Biochemist: A phenylalanine near the C-terminus stands out at this site. It belongs to our target, a bacterial protein of the translational machinery, and the binder is an antibody Fv.

The target sequence is: MNNYVVWLDSKDAHIFSLKTTGIEKTHLKKSESDHHRTPKSDMHKDKNAEPYYHHLAERLKDADQVLLMGPGLAKTHFKDYLDSHEANTLAKKIIGIETVEKMTENQIMASARKFFKHYDLFNSPI

The starting design is: VH: QVQLVQSGAEVKKPGASVKVSCKAFGYAFEYSTSHWVRQAPGQGLEWVGWILAGRGRTNYAQKFQGRVTMTRDTSISTAYMELSRLRSDDTAVYYCARFGFIFGTTDIWGQGTMVTVSS VL: DIQMTQSPSSVSASVGDRVTIACRASESIDGFLNWYQQRPGKAPQLLIYADSILKSGVPSRFSGSGSGTDFTLTINSLQPEDFATYYCQQLNYRTLTFGGGTKLEIK

How do they meet?

Structural biologist: Every structure and binding outcome here is a computed prediction, not a measurement. With each chain numbered sequentially, that phenylalanine is target F122, and it touches heavy-chain W50 and R57 and light-chain R94. CDR-H3 lies against the target helix bearing S111, F115 and H118, while heavy-chain Y31 covers target I94 through I97 and hydrogen-bonds to K79.

Biochemist: What does heavy-chain R55F/F103D do?

Structural biologist: It is predicted to impair binding, so the start remains our baseline. In CDR-H2, R55 hydrogen-bonds to target Y119 and N123, and in CDR-H3, F103 rests against target M103, Q107, A110 and S111. The variant cannot be placed reliably. Losing the hydrogen bonds or putting a charge where a ring packs could each be responsible.

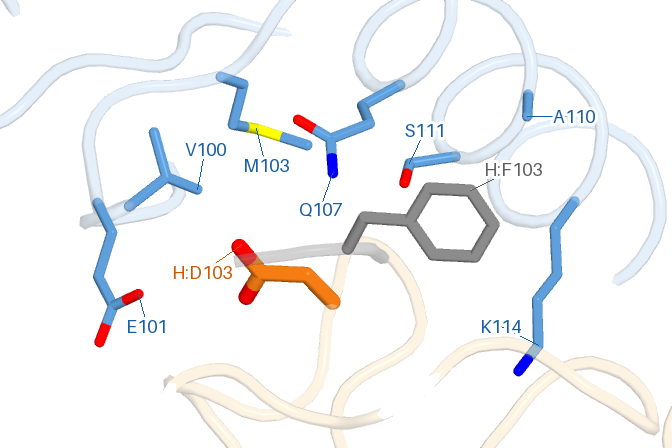
Heavy-chain F103D is shown near target M103, Q107, A110 and S111, with the old side chain gray, the new one orange and target residues blue. Only one of the repeated predictions is pictured each time, with dashes for its possible hydrogen bonds; the text counts only contacts that most of the models share.

Biochemist: And heavy-chain R57H with light-chain F32V?

Structural biologist: Predicted binding is essentially unchanged, and neither is kept. In CDR-H2, R57 hydrogen-bonds to the target F122 backbone, whereas histidine only grazes N123. In CDR-L1, valine loses most of the ring's contact with target K114. A new salt bridge from light-chain D30 to target K117 may compensate.

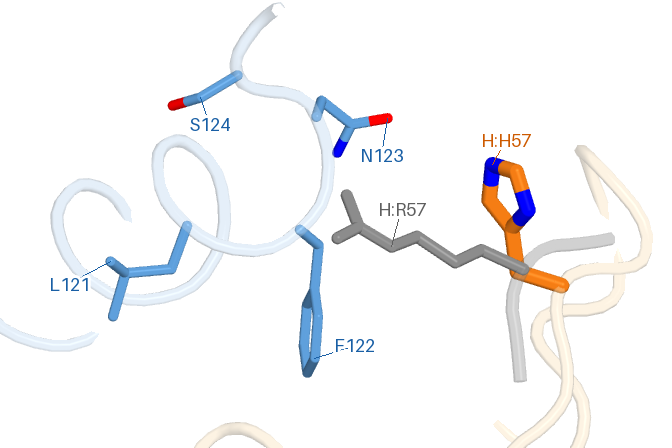
Heavy-chain R57H appears beside target L121 through S124.

Biochemist: What about light-chain F32E alone?

Structural biologist: This mutation is predicted to improve binding and enters the baseline. Packing against target K114 gives way to a salt bridge with it. Charge pairing seems to suit this lysine better, even though heavy-chain F103 and light-chain I53 lose contact with target Q107.

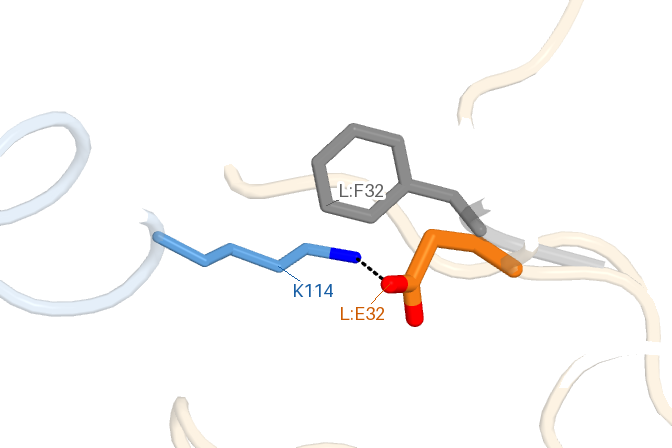
Light-chain F32E is shown with target K114.

Biochemist: How does heavy-chain A28F/F101L fare?

Structural biologist: Predicted binding is improved, and both carry forward. In CDR-H1, A28 has no steady contact, but phenylalanine reaches target T76 and I97. In CDR-H3, F101 lies against target F115 and H118, while leucine just brushes K114 and H118. Heavy-chain F103 also gains packing with target M103 and Q107. The added nonpolar contact may outweigh the loss, but neither mutation is isolated.

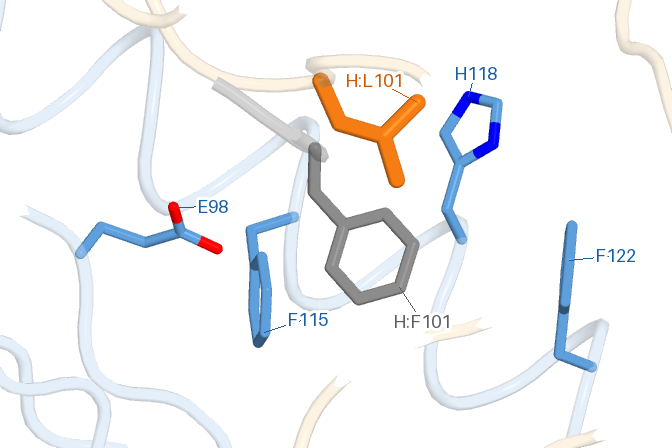
Heavy-chain F101L sits among target E98, F115, H118 and F122.

Biochemist: What happens with heavy-chain I102R and light-chain R94G?

Structural biologist: They are predicted to destabilize the complex and are dropped. In CDR-H3, I102 fits a largely nonpolar patch of target L67, M69, E98, S111 and F115. Arginine instead sits near target K114, where repulsion is likely. In CDR-L3, glycine gives up R94's hydrogen bonds to target S124 and the L121 and P125 backbones. Extra packing by heavy-chain L101 and F103 apparently cannot compensate.

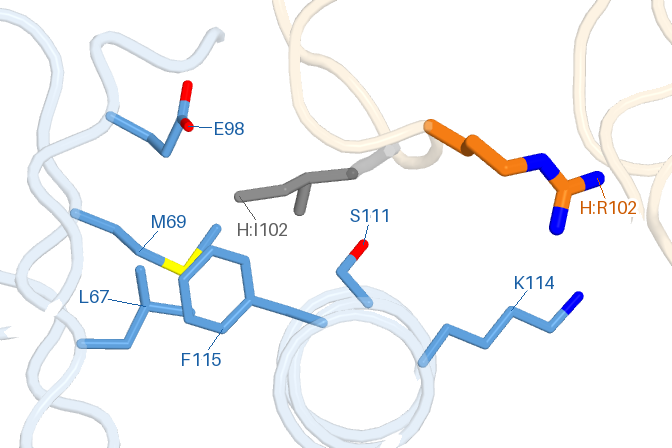
Heavy-chain I102R is drawn with target L67, M69, K114 and F115.

Biochemist: And light-chain R94G with heavy-chain F103L?

Structural biologist: Predicted binding is reduced, so the baseline stands. Leucine keeps the contact with target Q107 and the backbone hydrogen bond to S111, but loses M103. Glycine again forfeits the arginine's hydrogen bonds, and light-chain E32 loses one it now makes to target H118. Either mutation could carry the cost.

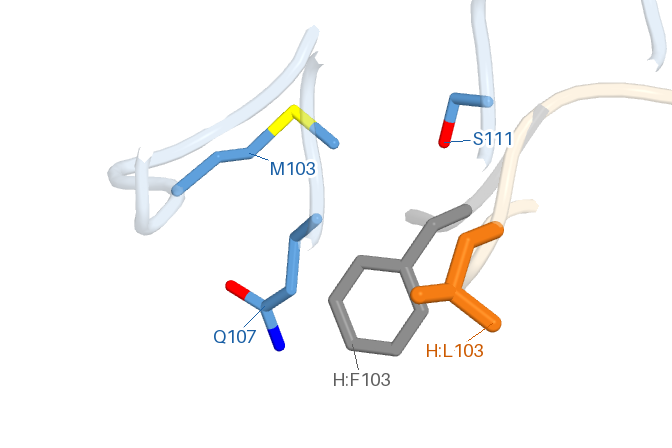
Heavy-chain F103L appears with target M103, Q107 and S111.

Biochemist: What does heavy-chain F28Q/R57K give?

Structural biologist: The pair is predicted to impair binding and is set aside. Glutamine scarcely reaches target T76 and I97, where the ring packs. Lysine keeps R57's hydrogen bond to the target F122 backbone, but not those to N123 and S124. The antibody also shifts, separating heavy-chain Y31 from target K79, so some of the harm may be indirect.

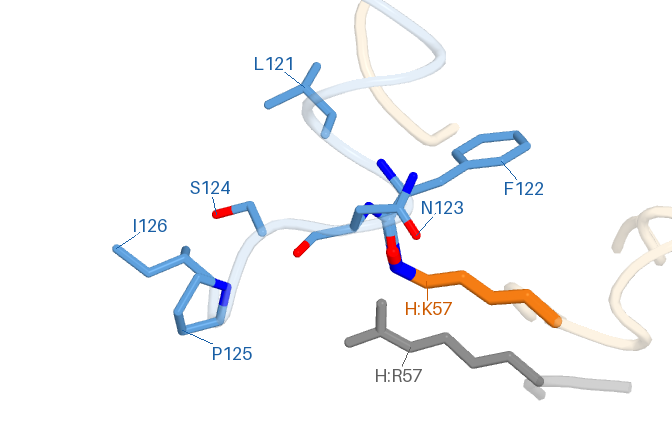
Heavy-chain R57K is shown along target L121 through I126.

Biochemist: How about heavy-chain R57G with light-chain E32K?

Structural biologist: Predicted binding is sharply reduced, and the baseline holds. No dependable pose emerges, so the reasons are inferred. Glycine cannot replace the arginine's bonds to the target backbone, and lysine swaps the glutamate that bonds to target H118 for a positive charge near target K114 and K117.

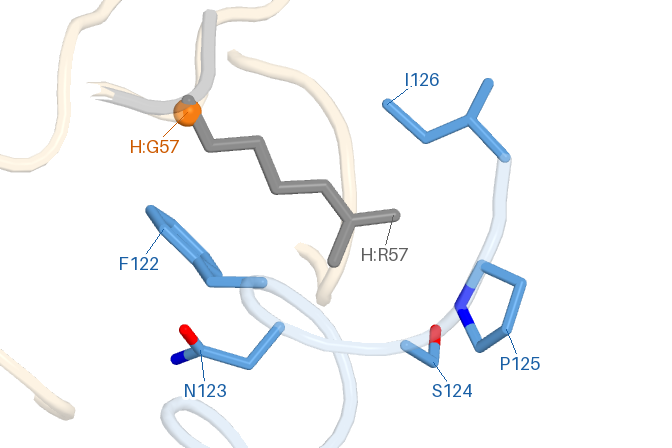
Heavy-chain R57G is laid onto the earlier design's pose beside target F122 through I126.

Biochemist: And heavy-chain F28G/F103D/T105S?

Structural biologist: This variant is predicted to destabilize the complex severely and is discarded. Its placement is uncertain. It removes the rings that meet target T76 and I97 and target M103 and Q107. That plausibly matters more than changing T105 in CDR-H3, which only skims target E98 through V100.

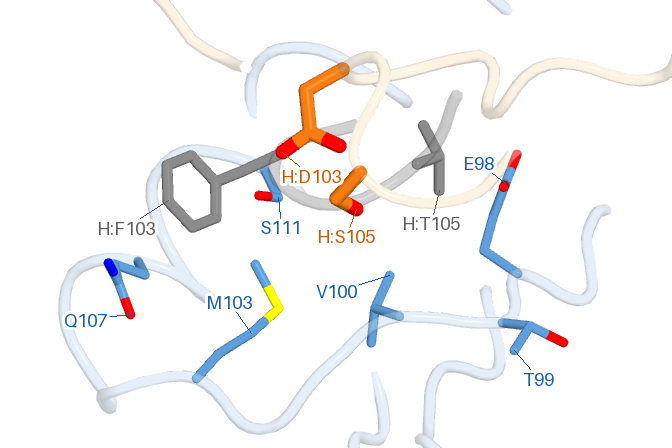
Heavy-chain F103D/T105S appears with target E98 through V100, M103, Q107 and S111.

Biochemist: What comes of heavy-chain R55K with light-chain Y93K?

Structural biologist: Together they are predicted to improve binding, giving a new baseline. Heavy-chain K55 retains the hydrogen bond to target N123 and adds packing there. In CDR-L3, Y93 leans on target L121, whereas lysine only brushes L121 and F122. Light-chain E32 also loses its bond to target H118, so the contacts do not readily explain the gain.

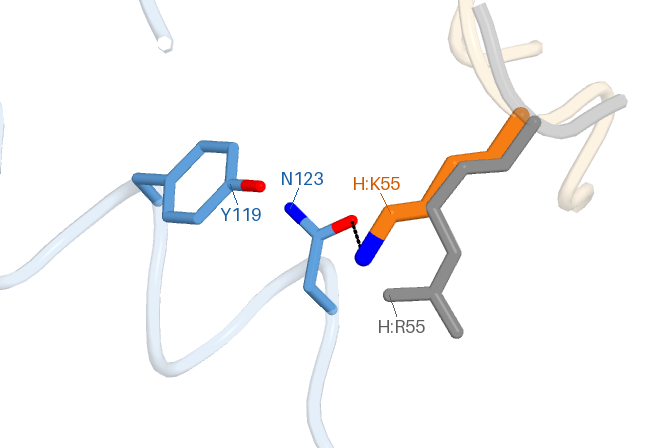
Heavy-chain R55K is drawn beside target Y119 and N123.

Biochemist: What about heavy-chain G100S/F103L with light-chain R94G?

Structural biologist: The combination is predicted to stabilize the complex and is adopted. Heavy-chain position 100 has no steady target contact before or after. Leucine leaves F103's site at target M103, Q107 and S111 and grazes H118, while glycine abandons R94's bonds to the target's tail. However, heavy-chain H35 and F99 now meet target F122, and heavy-chain L101 meets target F115, suggesting favorable repacking. Without G100S, the other mutations reduce predicted binding on an earlier baseline, so the serine, the changed background or both may make the difference.

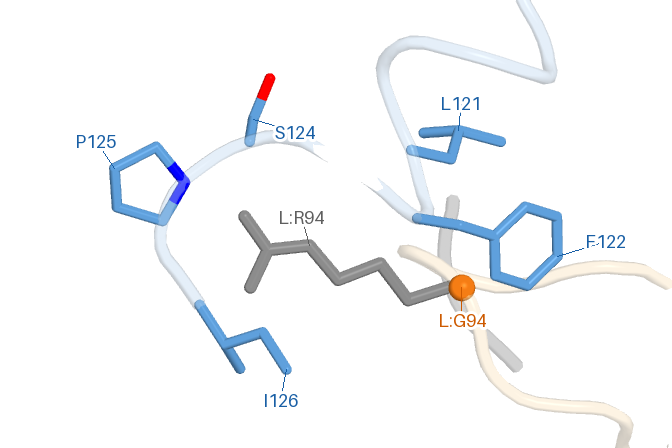
Light-chain R94G is shown with target L121, F122 and S124 through I126.

Biochemist: And heavy-chain R57T with light-chain L91V?

Structural biologist: Predicted binding stays about level, and neither is retained. Threonine loses R57's hydrogen bonds to the target N123 and S124 backbones and its contact with I126. In CDR-L3, valine hardly reaches target L121, where leucine packs. The contacts do not show why these losses are tolerated.

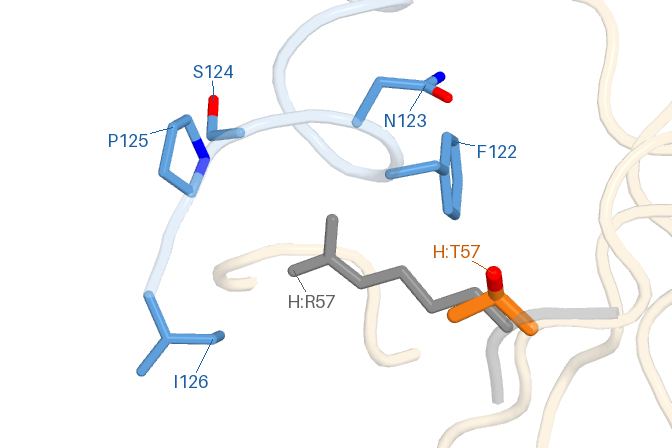
Heavy-chain R57T appears beside target F122 through I126.

Biochemist: How does heavy-chain Y31E/L101W do?

Structural biologist: It is predicted to impair binding greatly, leaving the baseline in place. Y31 hydrogen-bonds to target K79 and spreads across I94 through I97, but glutamate engages only G96. Tryptophan keeps L101's packing against target F115, H118, Y119 and F122, yet loses the backbone hydrogen bond to H118. Heavy-chain I102 also parts from target F115. Both the missing tyrosine ring and tryptophan's bulk may contribute.

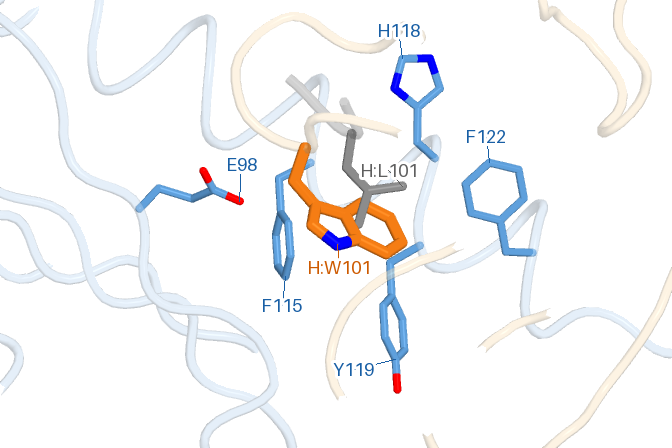
Heavy-chain L101W sits among target F115, H118, Y119 and F122.

Biochemist: What does light-chain N92H do?

Structural biologist: It leaves predicted binding about the same and is not kept. Neither side chain at this CDR-L3 position steadily touches the target, which probably explains that.

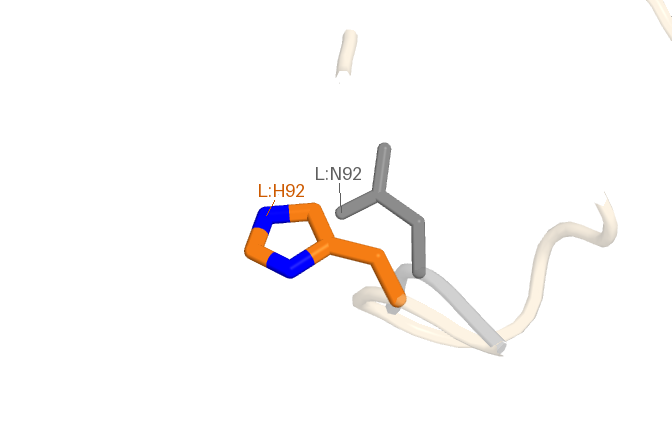
Light-chain N92H is shown with no target residue close enough to draw.

Biochemist: And heavy-chain G54S/L101F?

Structural biologist: Predicted binding is effectively unchanged, so the baseline stays. Position 54 in CDR-H2 has no steady contact either way. Phenylalanine reproduces leucine's packing and its backbone hydrogen bond to target H118. Heavy-chain F99 gains contact with target H118, while heavy-chain L52 loses target F122, perhaps an even trade.

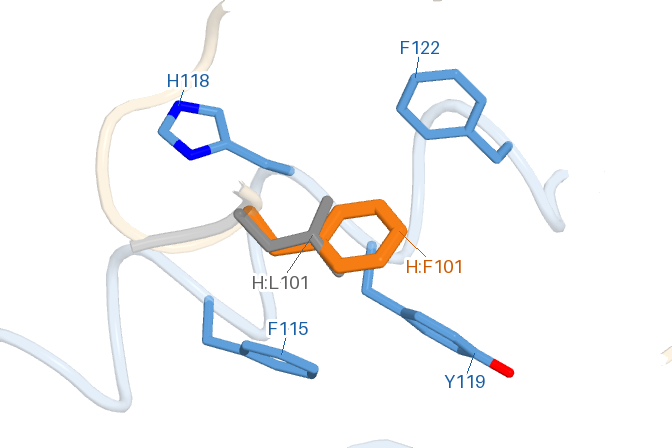
Heavy-chain L101F is drawn with target F115, H118, Y119 and F122.

Biochemist: What about heavy-chain T33V/L101F?

Structural biologist: This variant is predicted to improve binding, and both mutations are kept. F101 makes the contacts just described, and in CDR-H1 valine rests against target F122, as threonine does. Replacing a hydroxyl with a methyl plausibly suits that aromatic ring. Comparison with G54S/L101F points toward T33V, although it may depend on F101.

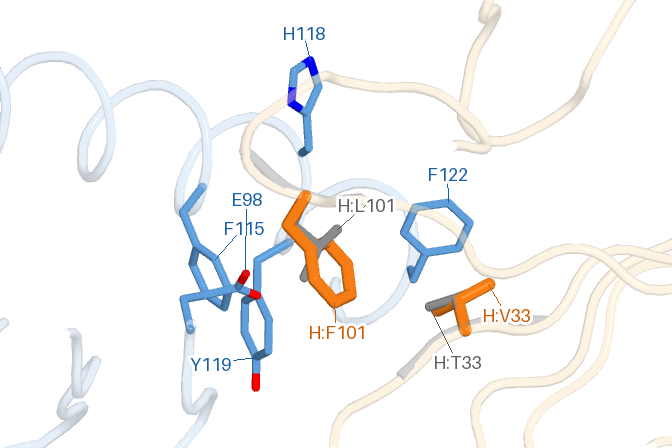
Heavy-chain T33V/L101F appears with target F115, H118, Y119 and F122.

Biochemist: Which design comes out best overall?

Structural biologist: That one, with a confidently modelled interface and predicted binding greatly improved over the start. It carries heavy-chain A28F/T33V/R55K/G100S/F103L and light-chain F32E/Y93K/R94G, with heavy-chain position 101 back to phenylalanine.

Its sequences are: VH: QVQLVQSGAEVKKPGASVKVSCKAFGYFFEYSVSHWVRQAPGQGLEWVGWILAGKGRTNYAQKFQGRVTMTRDTSISTAYMELSRLRSDDTAVYYCARFSFILGTTDIWGQGTMVTVSS VL: DIQMTQSPSSVSASVGDRVTIACRASESIDGELNWYQQRPGKAPQLLIYADSILKSGVPSRFSGSGSGTDFTLTINSLQPEDFATYYCQQLNKGTLTFGGGTKLEIK

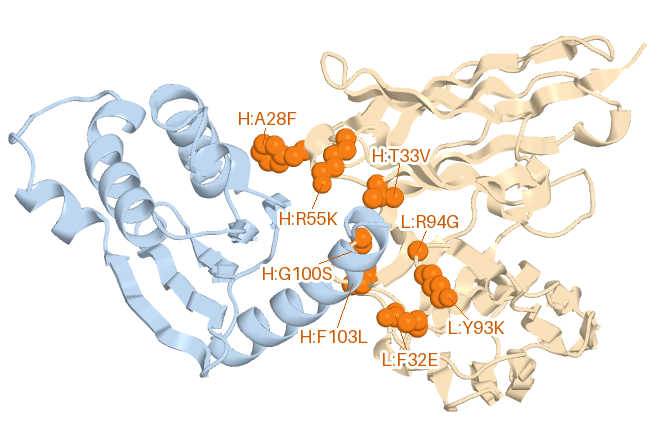
The whole final complex shows the target in pale blue and the binder in pale orange, with side chains that differ from the start as orange spheres.

Biochemist: So what does this target want from a binder?

Structural biologist: The predictions favor nonpolar and aromatic side chains around target F122, supplied by heavy-chain V33, W50, F99 and F101, with the last also covering target F115, H118 and Y119. Heavy-chain I102 against target F115 and light-chain L91 against target L121 extend that surface. They also favor rings at heavy-chain 28 and 31 over target I97, with the tyrosine bonding to target K79, and an acid at light-chain 32, which ends up engaging target K117 and H118. Heavy-chain R57 bonds to the target backbone, though some replacements are tolerated.

The changes to avoid appear to be positive charge at light-chain 32 or heavy-chain 102, aspartate at heavy-chain 103, and loss of the rings at heavy-chain 28 or 31. Each of those warnings is an inference from variants carrying more than one mutation.